# Reading a nanobody interface with a PilZ domain-containing protein

The target is a PilZ domain-containing protein from Sporosarcina: MRYNRHDYFRYSFEPYIPATFRIQLNNDKKLLSNEGQCEIADISTGGVKFITNLDLPVRSEILTIQLDFTIFEHPFEILGNIVWKKDAEEGYQYGFEFGEDQHADALIIEELKHHARKVKETE

The starting nanobody, numbered sequentially rather than by an antibody scheme: EVQLVESGGGLVQPGGSLRLSCAASGFLFRGSLMSWVRQAPGKGLEWVATIGNADGSTRYVDSVKGRFTISRDNAKKSLYLQMNSLRAEDTAVYYCAKHSAVSDDDGLYRRGQGTLVTVSS

The two are predicted to dock like this:
């Protein structure tokens, strides 16, 4: 079911920003896979859309990953869940929602303000 | 596990008021856009109102503007709908809905079981 939505917060990157992820193994929060590479297309205070050539095993309802990225200066490491997957022209798009215990939202907003200001200064 | 529990529905006369509540758990509430949607008997779902995550921005379907107020309390992980000047047309099951934090038009909605509002003389 879809609704007409016009005014929610979401920041789109151009160009996309590089990121890495690791899959949580055996339901152990400290046991993570090797790194996968991806690019972040957009971000909100609660989630990220990223793109990668890797075909992640999201056949079950929930795949938990740690997503690592920097917007301006702060290196984020966020644990959360892949909530959807879509085919893309090159690879796949994934929706990643932050876990309930991840408190990155205020710092993400500050980092985005700096990023947007820097982008404006270089145009 | 995402959970949304609506309450506050009931029988009310036209012109009356009700306040709906929604208790949320299992997700980063303050990072999510939240909405109320409703389903009148024999009709499809209709979007009613949305409240933004950090800036408090709100939007309403035209038929409820000036009468309904959406609000949230992030500390209590709760969403509210104050409904004033109720009309018979507002009779519906009202659902609290979570938007996907990463999707706009293609996002997954999660909603609760709903709370029935009946506006009748």
């Amino acid at each position: 079911m879809r609704y007409n939505r016009h005014d929610y917060f979401r920041y789109s990157f151009e160009p996309y920003i590089p990121a890495t992820f690791r899959i949580q193994l055996n339901n152990d929060k400290k046991l993570l896979s090797n790194e996968g590479q991806c690019e972040i297309a957009d971000i909100s205070t609660g989630g990220v859309k990223f793109i990668t050539n890797l075909d992640l095993p999201v056949r079950s309802e929930i795949l938990t990953i740690q997503l690592d990225f920097t917007i301006f200066e702060h290196p984020f490491e966020i644990l959360g869940n892949i909530v959807w997957k879509k085919d893309a022209e090159e690879g796949y798009q994934y929706g990643f929602e932050f876990g309930e215990d991840q408190h990155a939202d205020a710092l993400i907003i500050e980092e985005l303000k700096h990023h947007a200001r820097k982008v404006k200064e270089t145009e | 596990e995402v959970q949304l529990v609506e309450s506050g529905g009931g029988l009310v006369q036209p012109g009356g008021s009700l306040r709906l509540s929604c208790a949320a758990s299992g997700f980063l509430f303050r990072g999510s856009l939240m909405s109320w949607v409703r389903q009148a008997p024999g009709k499809g779902l209709e979007w009613v109102a949305t409240i933004g995550n950090a800036d408090g921005s709100t939007r309403y379907v035209d038929s409820v503007k000036g009468r309904f107020t959406i609000s949230r309390d992030n500390a209590k992980k709760s969403l509210y709908l104050q409904m004033n000047s109720l009309r018979a047309e507002d009779t519906a099951v009202y659902y609290c809905a979570k938007h996907s934090a990463v999707s706009d038009d293609d996002g997954l909605y999660r909603r609760g079981q709903g709370t029935l509002v009946t506006v009748s003389s």

Every structure and binding outcome here comes from computation, not measurement.

## CDR3 and CDR1

Problem: Were the binder to carry S100->Y in CDR3, how would it fare relative to the starting design?

Solution: Likely far better. The starting design has no reliable placement on the target, whereas this mutant settles with Y100 against the target's strand residues V83 and W84. A large aromatic ring plausibly covers this hydrophobic surface as serine cannot. The mutant becomes the running best.

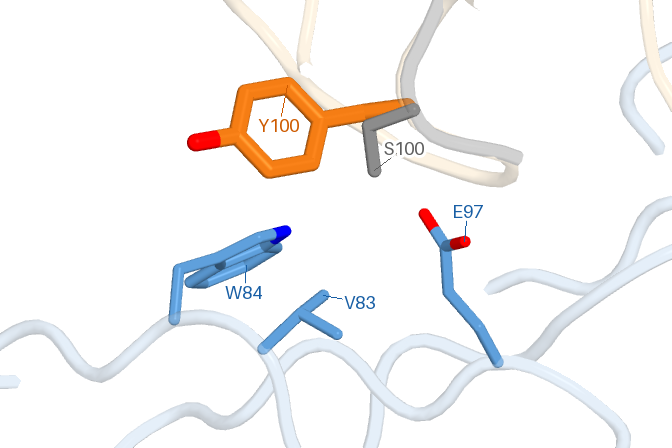
S100->Y beside target V83, W84 and E97, with the old side chain in gray, the new one in orange and target residues in blue. Each close-up shows one of several predicted models, with close polar atoms joined by dashes; the discussion ignores those that don't recur across predictions.

Problem: Is F27->Y in CDR1 likely to harm binding?

Solution: No, it is predicted to be neutral. Binder F27 only grazes target F98 and E100, and tyrosine grazes E100 alone, so the added hydroxyl seems to find little to do. Some contacts slip elsewhere, including binder G31's hydrogen bond to target T45, at no evident cost. The running best keeps F27.

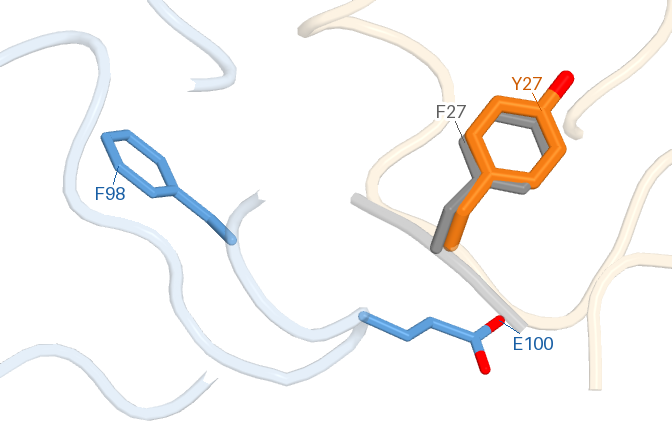
F27->Y with target F98 and E100.

Problem: Does the G31->E mutant, also in CDR1, bind less or more avidly than the running best?

Solution: Far less avidly, by prediction. The backbone of binder G31 hydrogen-bonds to target T45 and to the backbone of G46 in the same loop. With glutamate, the model finds no dependable arrangement of the complex. A long, charged side chain probably does not fit where the chains approach so closely. G31 stays.

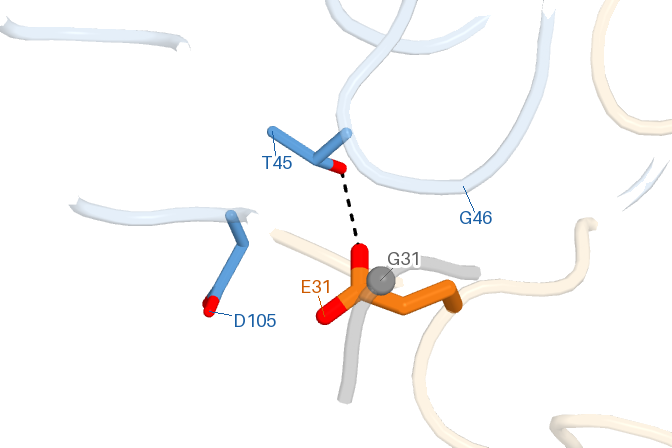
G31->E with target T45, G46 and D105.

Problem: Suppose V102->L enters CDR3. What happens to binding?

Solution: Predicted binding increases. Valine already rests among target R10, D42, I43, G47, V48 and K49. Leucine keeps all of these but G47, reaches target Y8 and S44, and moves its backbone hydrogen bond from target W84 to Y8. Binder A101 and S103 now engage W84. The longer hydrophobic side chain appears to fill the site more fully, and L102 is carried forward.

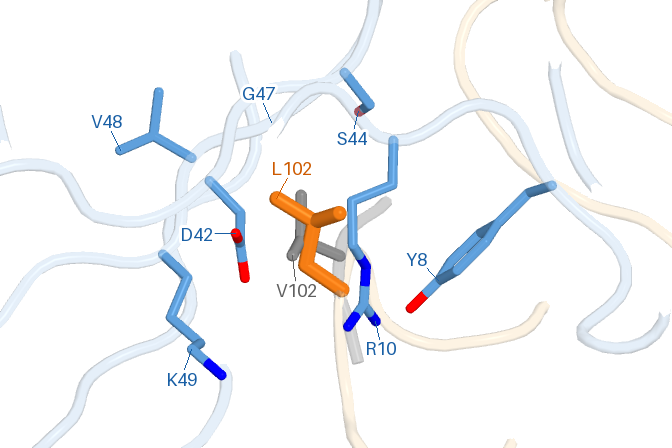
V102->L among target Y8, R10, D42, S44, G47, V48 and K49.

Problem: Does G31->S compromise binding relative to the running best?

Solution: No, it is predicted to match it. In the current model, binder G31 only brushes target T45 and G46, while serine lies against T45 and hydrogen-bonds to it. Together with the glutamate result, this suggests room for a small side chain, although the new bond brings no clear gain. The running best is unchanged.

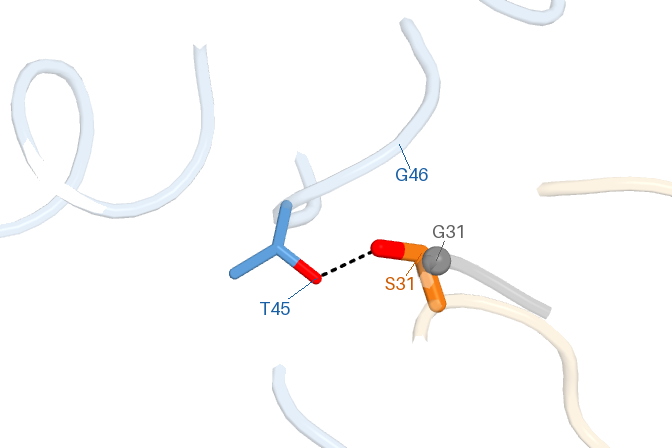
G31->S with target T45 and G46.

## Around target Y8 and W84

Problem: Is L33->A in CDR1 beneficial, detrimental or neutral?

Solution: Neutral, as computed. Leucine contacts target D7 and Y8. Alanine gives up D7 but still reaches Y8, and binder R59 gains a hydrogen bond to the backbone of target N4. Either the lost contact matters little or the new bond offsets it. L33 remains.

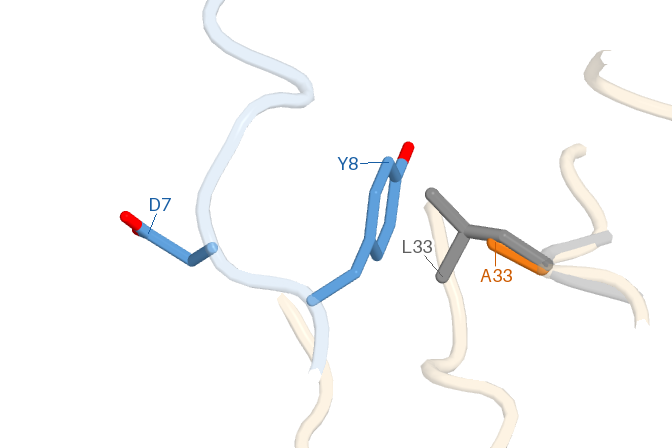
L33->A with target D7 and Y8.

Problem: If the binder carried S103->G in CDR3, how would it compare with the running best?

Solution: Likely on par. Serine leans on target W84, whereas glycine merely skims target R5, R10 and W84. The small serine side chain apparently contributes little there, and the replacement is not adopted.

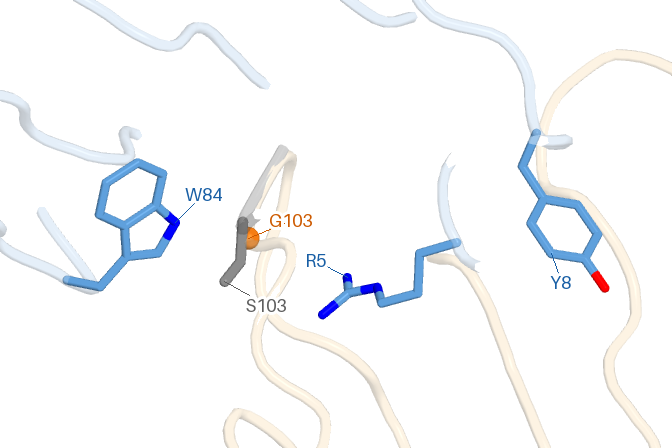
S103->G with target R5, Y8 and W84.

Problem: Is Y100->P in CDR3 likely to be harmful?

Solution: Yes, it is predicted to harm binding. Tyrosine sits against target V83 in the running best, and proline contacts target W84 instead. That shift alone does not explain the loss. Proline has little reach, restricts the backbone and lacks an amide hydrogen, any of which could disturb this stretch of CDR3. Y100 stays.

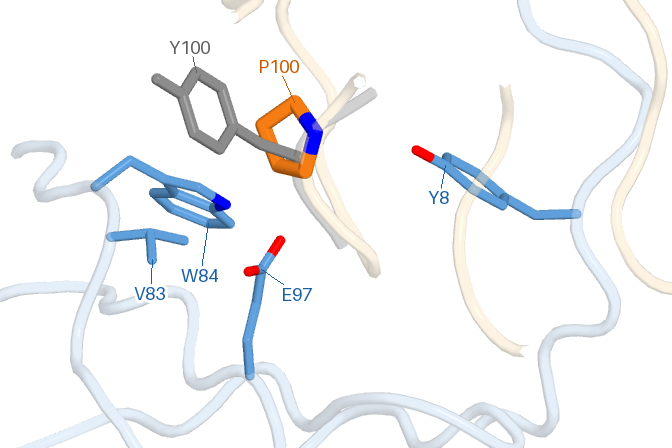
Y100->P with target Y8, V83, W84 and E97.

Problem: Would the L102->A mutant bind less or more avidly than the running best?

Solution: Far less avidly, according to the model. Binder L102 spans target Y8, R10, D42, I43, S44, V48 and K49, but alanine nestles only against G47 and V48. The salt bridge from binder D104 to target R10 also disappears, and new contacts elsewhere do not compensate. The predicted order of leucine over both valine and alanine suggests that this site rewards hydrophobic bulk. L102 is kept.

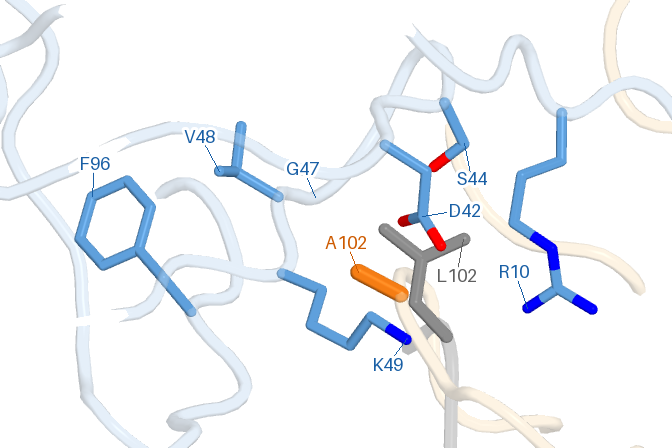
L102->A among target R10, D42, S44, G47, V48, K49 and F96.

Problem: What happens to binding when Y100->R is introduced in CDR3?

Solution: Predicted binding stays put. Arginine trades tyrosine's contact with target V83 for one with W84, just as proline does, but without the penalty. Its long aliphatic stem can plausibly lie on the tryptophan while leaving the backbone free, so an aromatic ring seems optional here. The running best retains tyrosine.

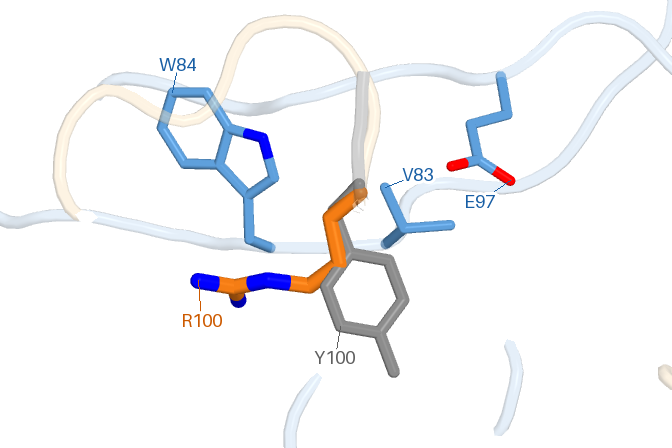
Y100->R with target V83, W84 and E97.

Problem: Do F27->R in CDR1 and S103->A in CDR3 together compromise binding?

Solution: Yes, severely, in the prediction. Beforehand, binder F27 has only a glancing contact with target E100, and binder S103 rests on target W84. Afterward, the binder cannot be placed with confidence. Such modest contacts do not explain so large a loss. The tolerance for glycine at 103 casts some suspicion on R27, perhaps through the shape of CDR1, but neither replacement is tested alone. Both are dropped.

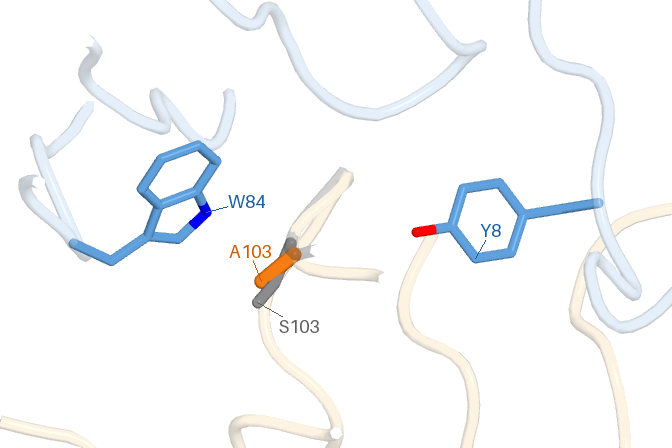
S103->A with target Y8 and W84.

## CDR2 and the target's N-terminal segment

Problem: Which label fits G52->D in CDR2: beneficial, detrimental or neutral?

Solution: Beneficial, by prediction. Glycine scarcely reaches target D7. Aspartate presses against target Y8 and hydrogen-bonds to the backbone of F9, while binder T50 and R59 also close in on Y8. Binder L102 loses its backbone bond to that tyrosine. A short carboxylate is a good acceptor for a backbone amide and may anchor CDR2 to this loop. D52 joins the running best.

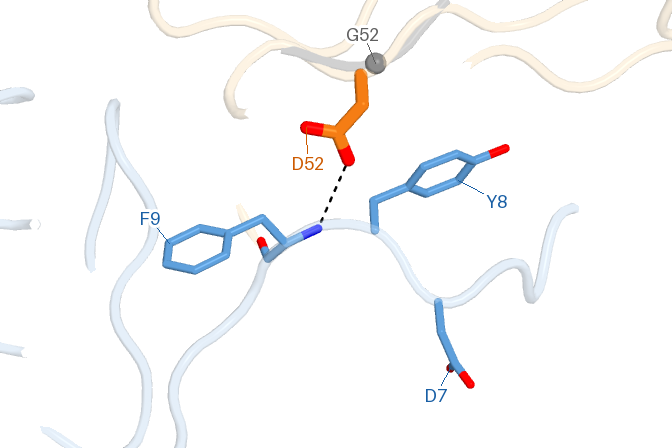
G52->D with target D7, Y8 and F9.

Problem: Were CDR2 to carry R59->H, how would the binder fare against the running best?

Solution: Likely about the same. Arginine lies along target Y8, whereas histidine contacts target D7 and hydrogen-bonds to its backbone. One modest interaction seems to stand in for another, so arginine itself looks replaceable. R59 stays.

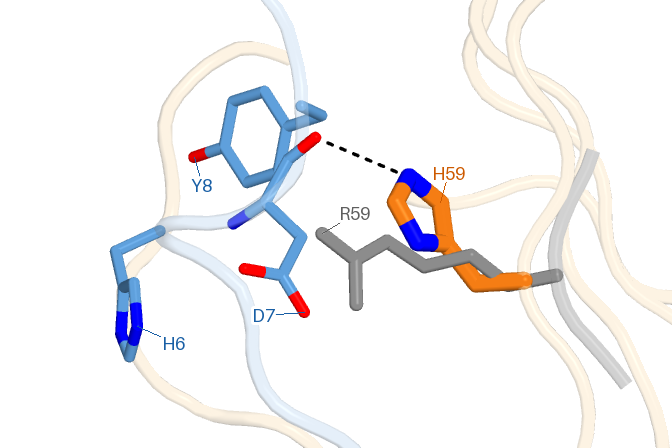
R59->H with target H6, D7 and Y8.

Problem: Is pairing R59->G in CDR2 with K98->A in CDR3 likely to harm binding?

Solution: Yes, the predicted harm is large. The pair removes the arginine that touches target Y8 and the lysine that forms a salt bridge with target E97, and no trustworthy complex emerges. Losing the charge pair is a plausible cause, but tolerance for histidine at 59 does not imply tolerance for glycine, so the blame cannot be assigned. Neither replacement is kept.

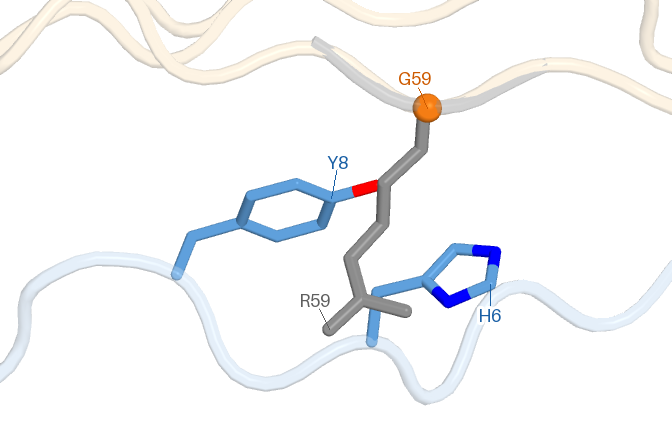
R59->G with target H6 and Y8, the mutant laid onto the earlier design's pose.

## Polar contacts near target T45, D105 and K86

Problem: Suppose R30->S in CDR1 and N53->P in CDR2 arrive together. What happens to binding?

Solution: Predicted binding increases. Binder R30 contacts and hydrogen-bonds to target H103 and forms a salt bridge with target D105, whereas serine offers just a hydrogen bond to D105. Binder N53 hydrogen-bonds to target T45, which proline hardly reaches. Meanwhile, backbone hydrogen bonds return from binder G26 to target E100 and from binder G31 to target T45 and G46. The loops may seat better with a shorter side chain, a stiffer CDR2 or both, and the credit cannot be divided. Both replacements are carried forward.

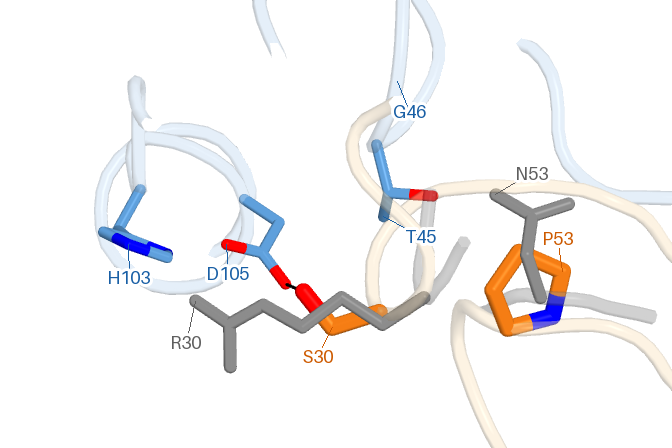
R30->S and N53->P with target T45, G46, H103 and D105.

Problem: Does S103->N in CDR3 compromise binding relative to the running best?

Solution: No, it is expected to match it. Asparagine keeps serine's contact with target W84 and adds a hydrogen bond to target K86, which also forms a salt bridge with the binder's own D105. These polar bonds may do little more than repay the cost of displacing water. S103 remains.

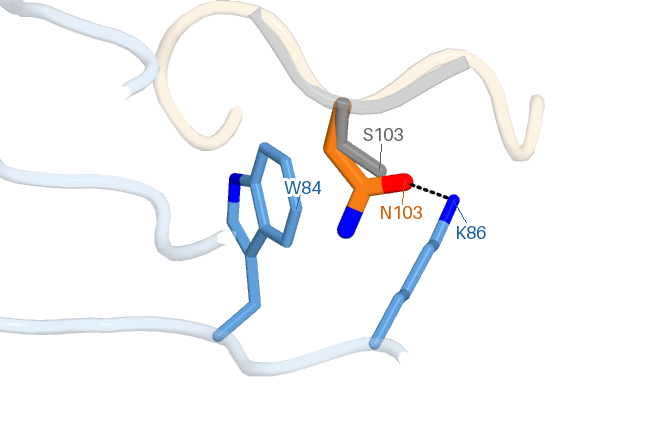
S103->N with target W84 and K86.

## The whole interface

The best design overall carries S100->Y, V102->L, G52->D, R30->S and N53->P, and is predicted to bind far better than the start, with a confidently modelled interface.

Its sequence: EVQLVESGGGLVQPGGSLRLSCAASGFLFSGSLMSWVRQAPGKGLEWVATIDPADGSTRYVDSVKGRFTISRDNAKKSLYLQMNSLRAEDTAVYYCAKHYALSDDDGLYRRGQGTLVTVSS

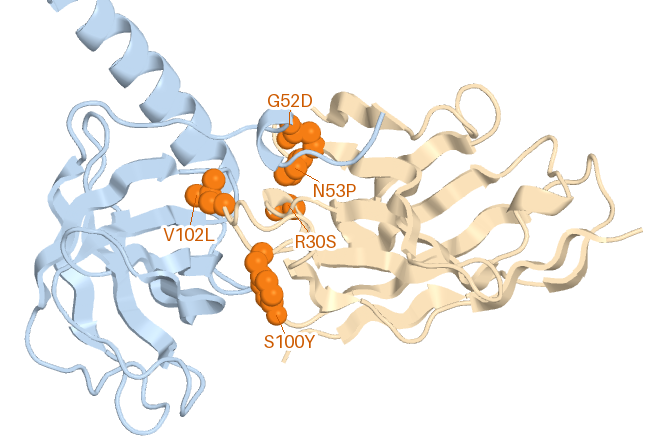
The final complex, with the target in pale blue, the binder in pale orange and side chains that differ from the start as orange spheres.

The predictions favor a binder anchored by CDR3. Position 102 does best with a hydrophobic side chain of leucine's size, reaching target R10, D42 to S44, V48 and K49. Position 100 favors a large side chain, tyrosine or arginine, over target V83 or W84. In CDR2, aspartate at 52 engages target Y8 and the backbone of F9. Position 31 suits a small residue beside target T45 and G46, and binder S30 and P53 are favored as a pair.

Binder positions 33 and 103 look more forgiving, as do tyrosine at 27 and histidine at 59, and an extra polar contact does not guarantee a predicted gain. The predictions argue against alanine at 102, serine or proline at 100, and glutamate at 31. They also disfavor combining F27->R with S103->A, or stripping away both R59 and K98, the binder's salt-bridge partner for target E97.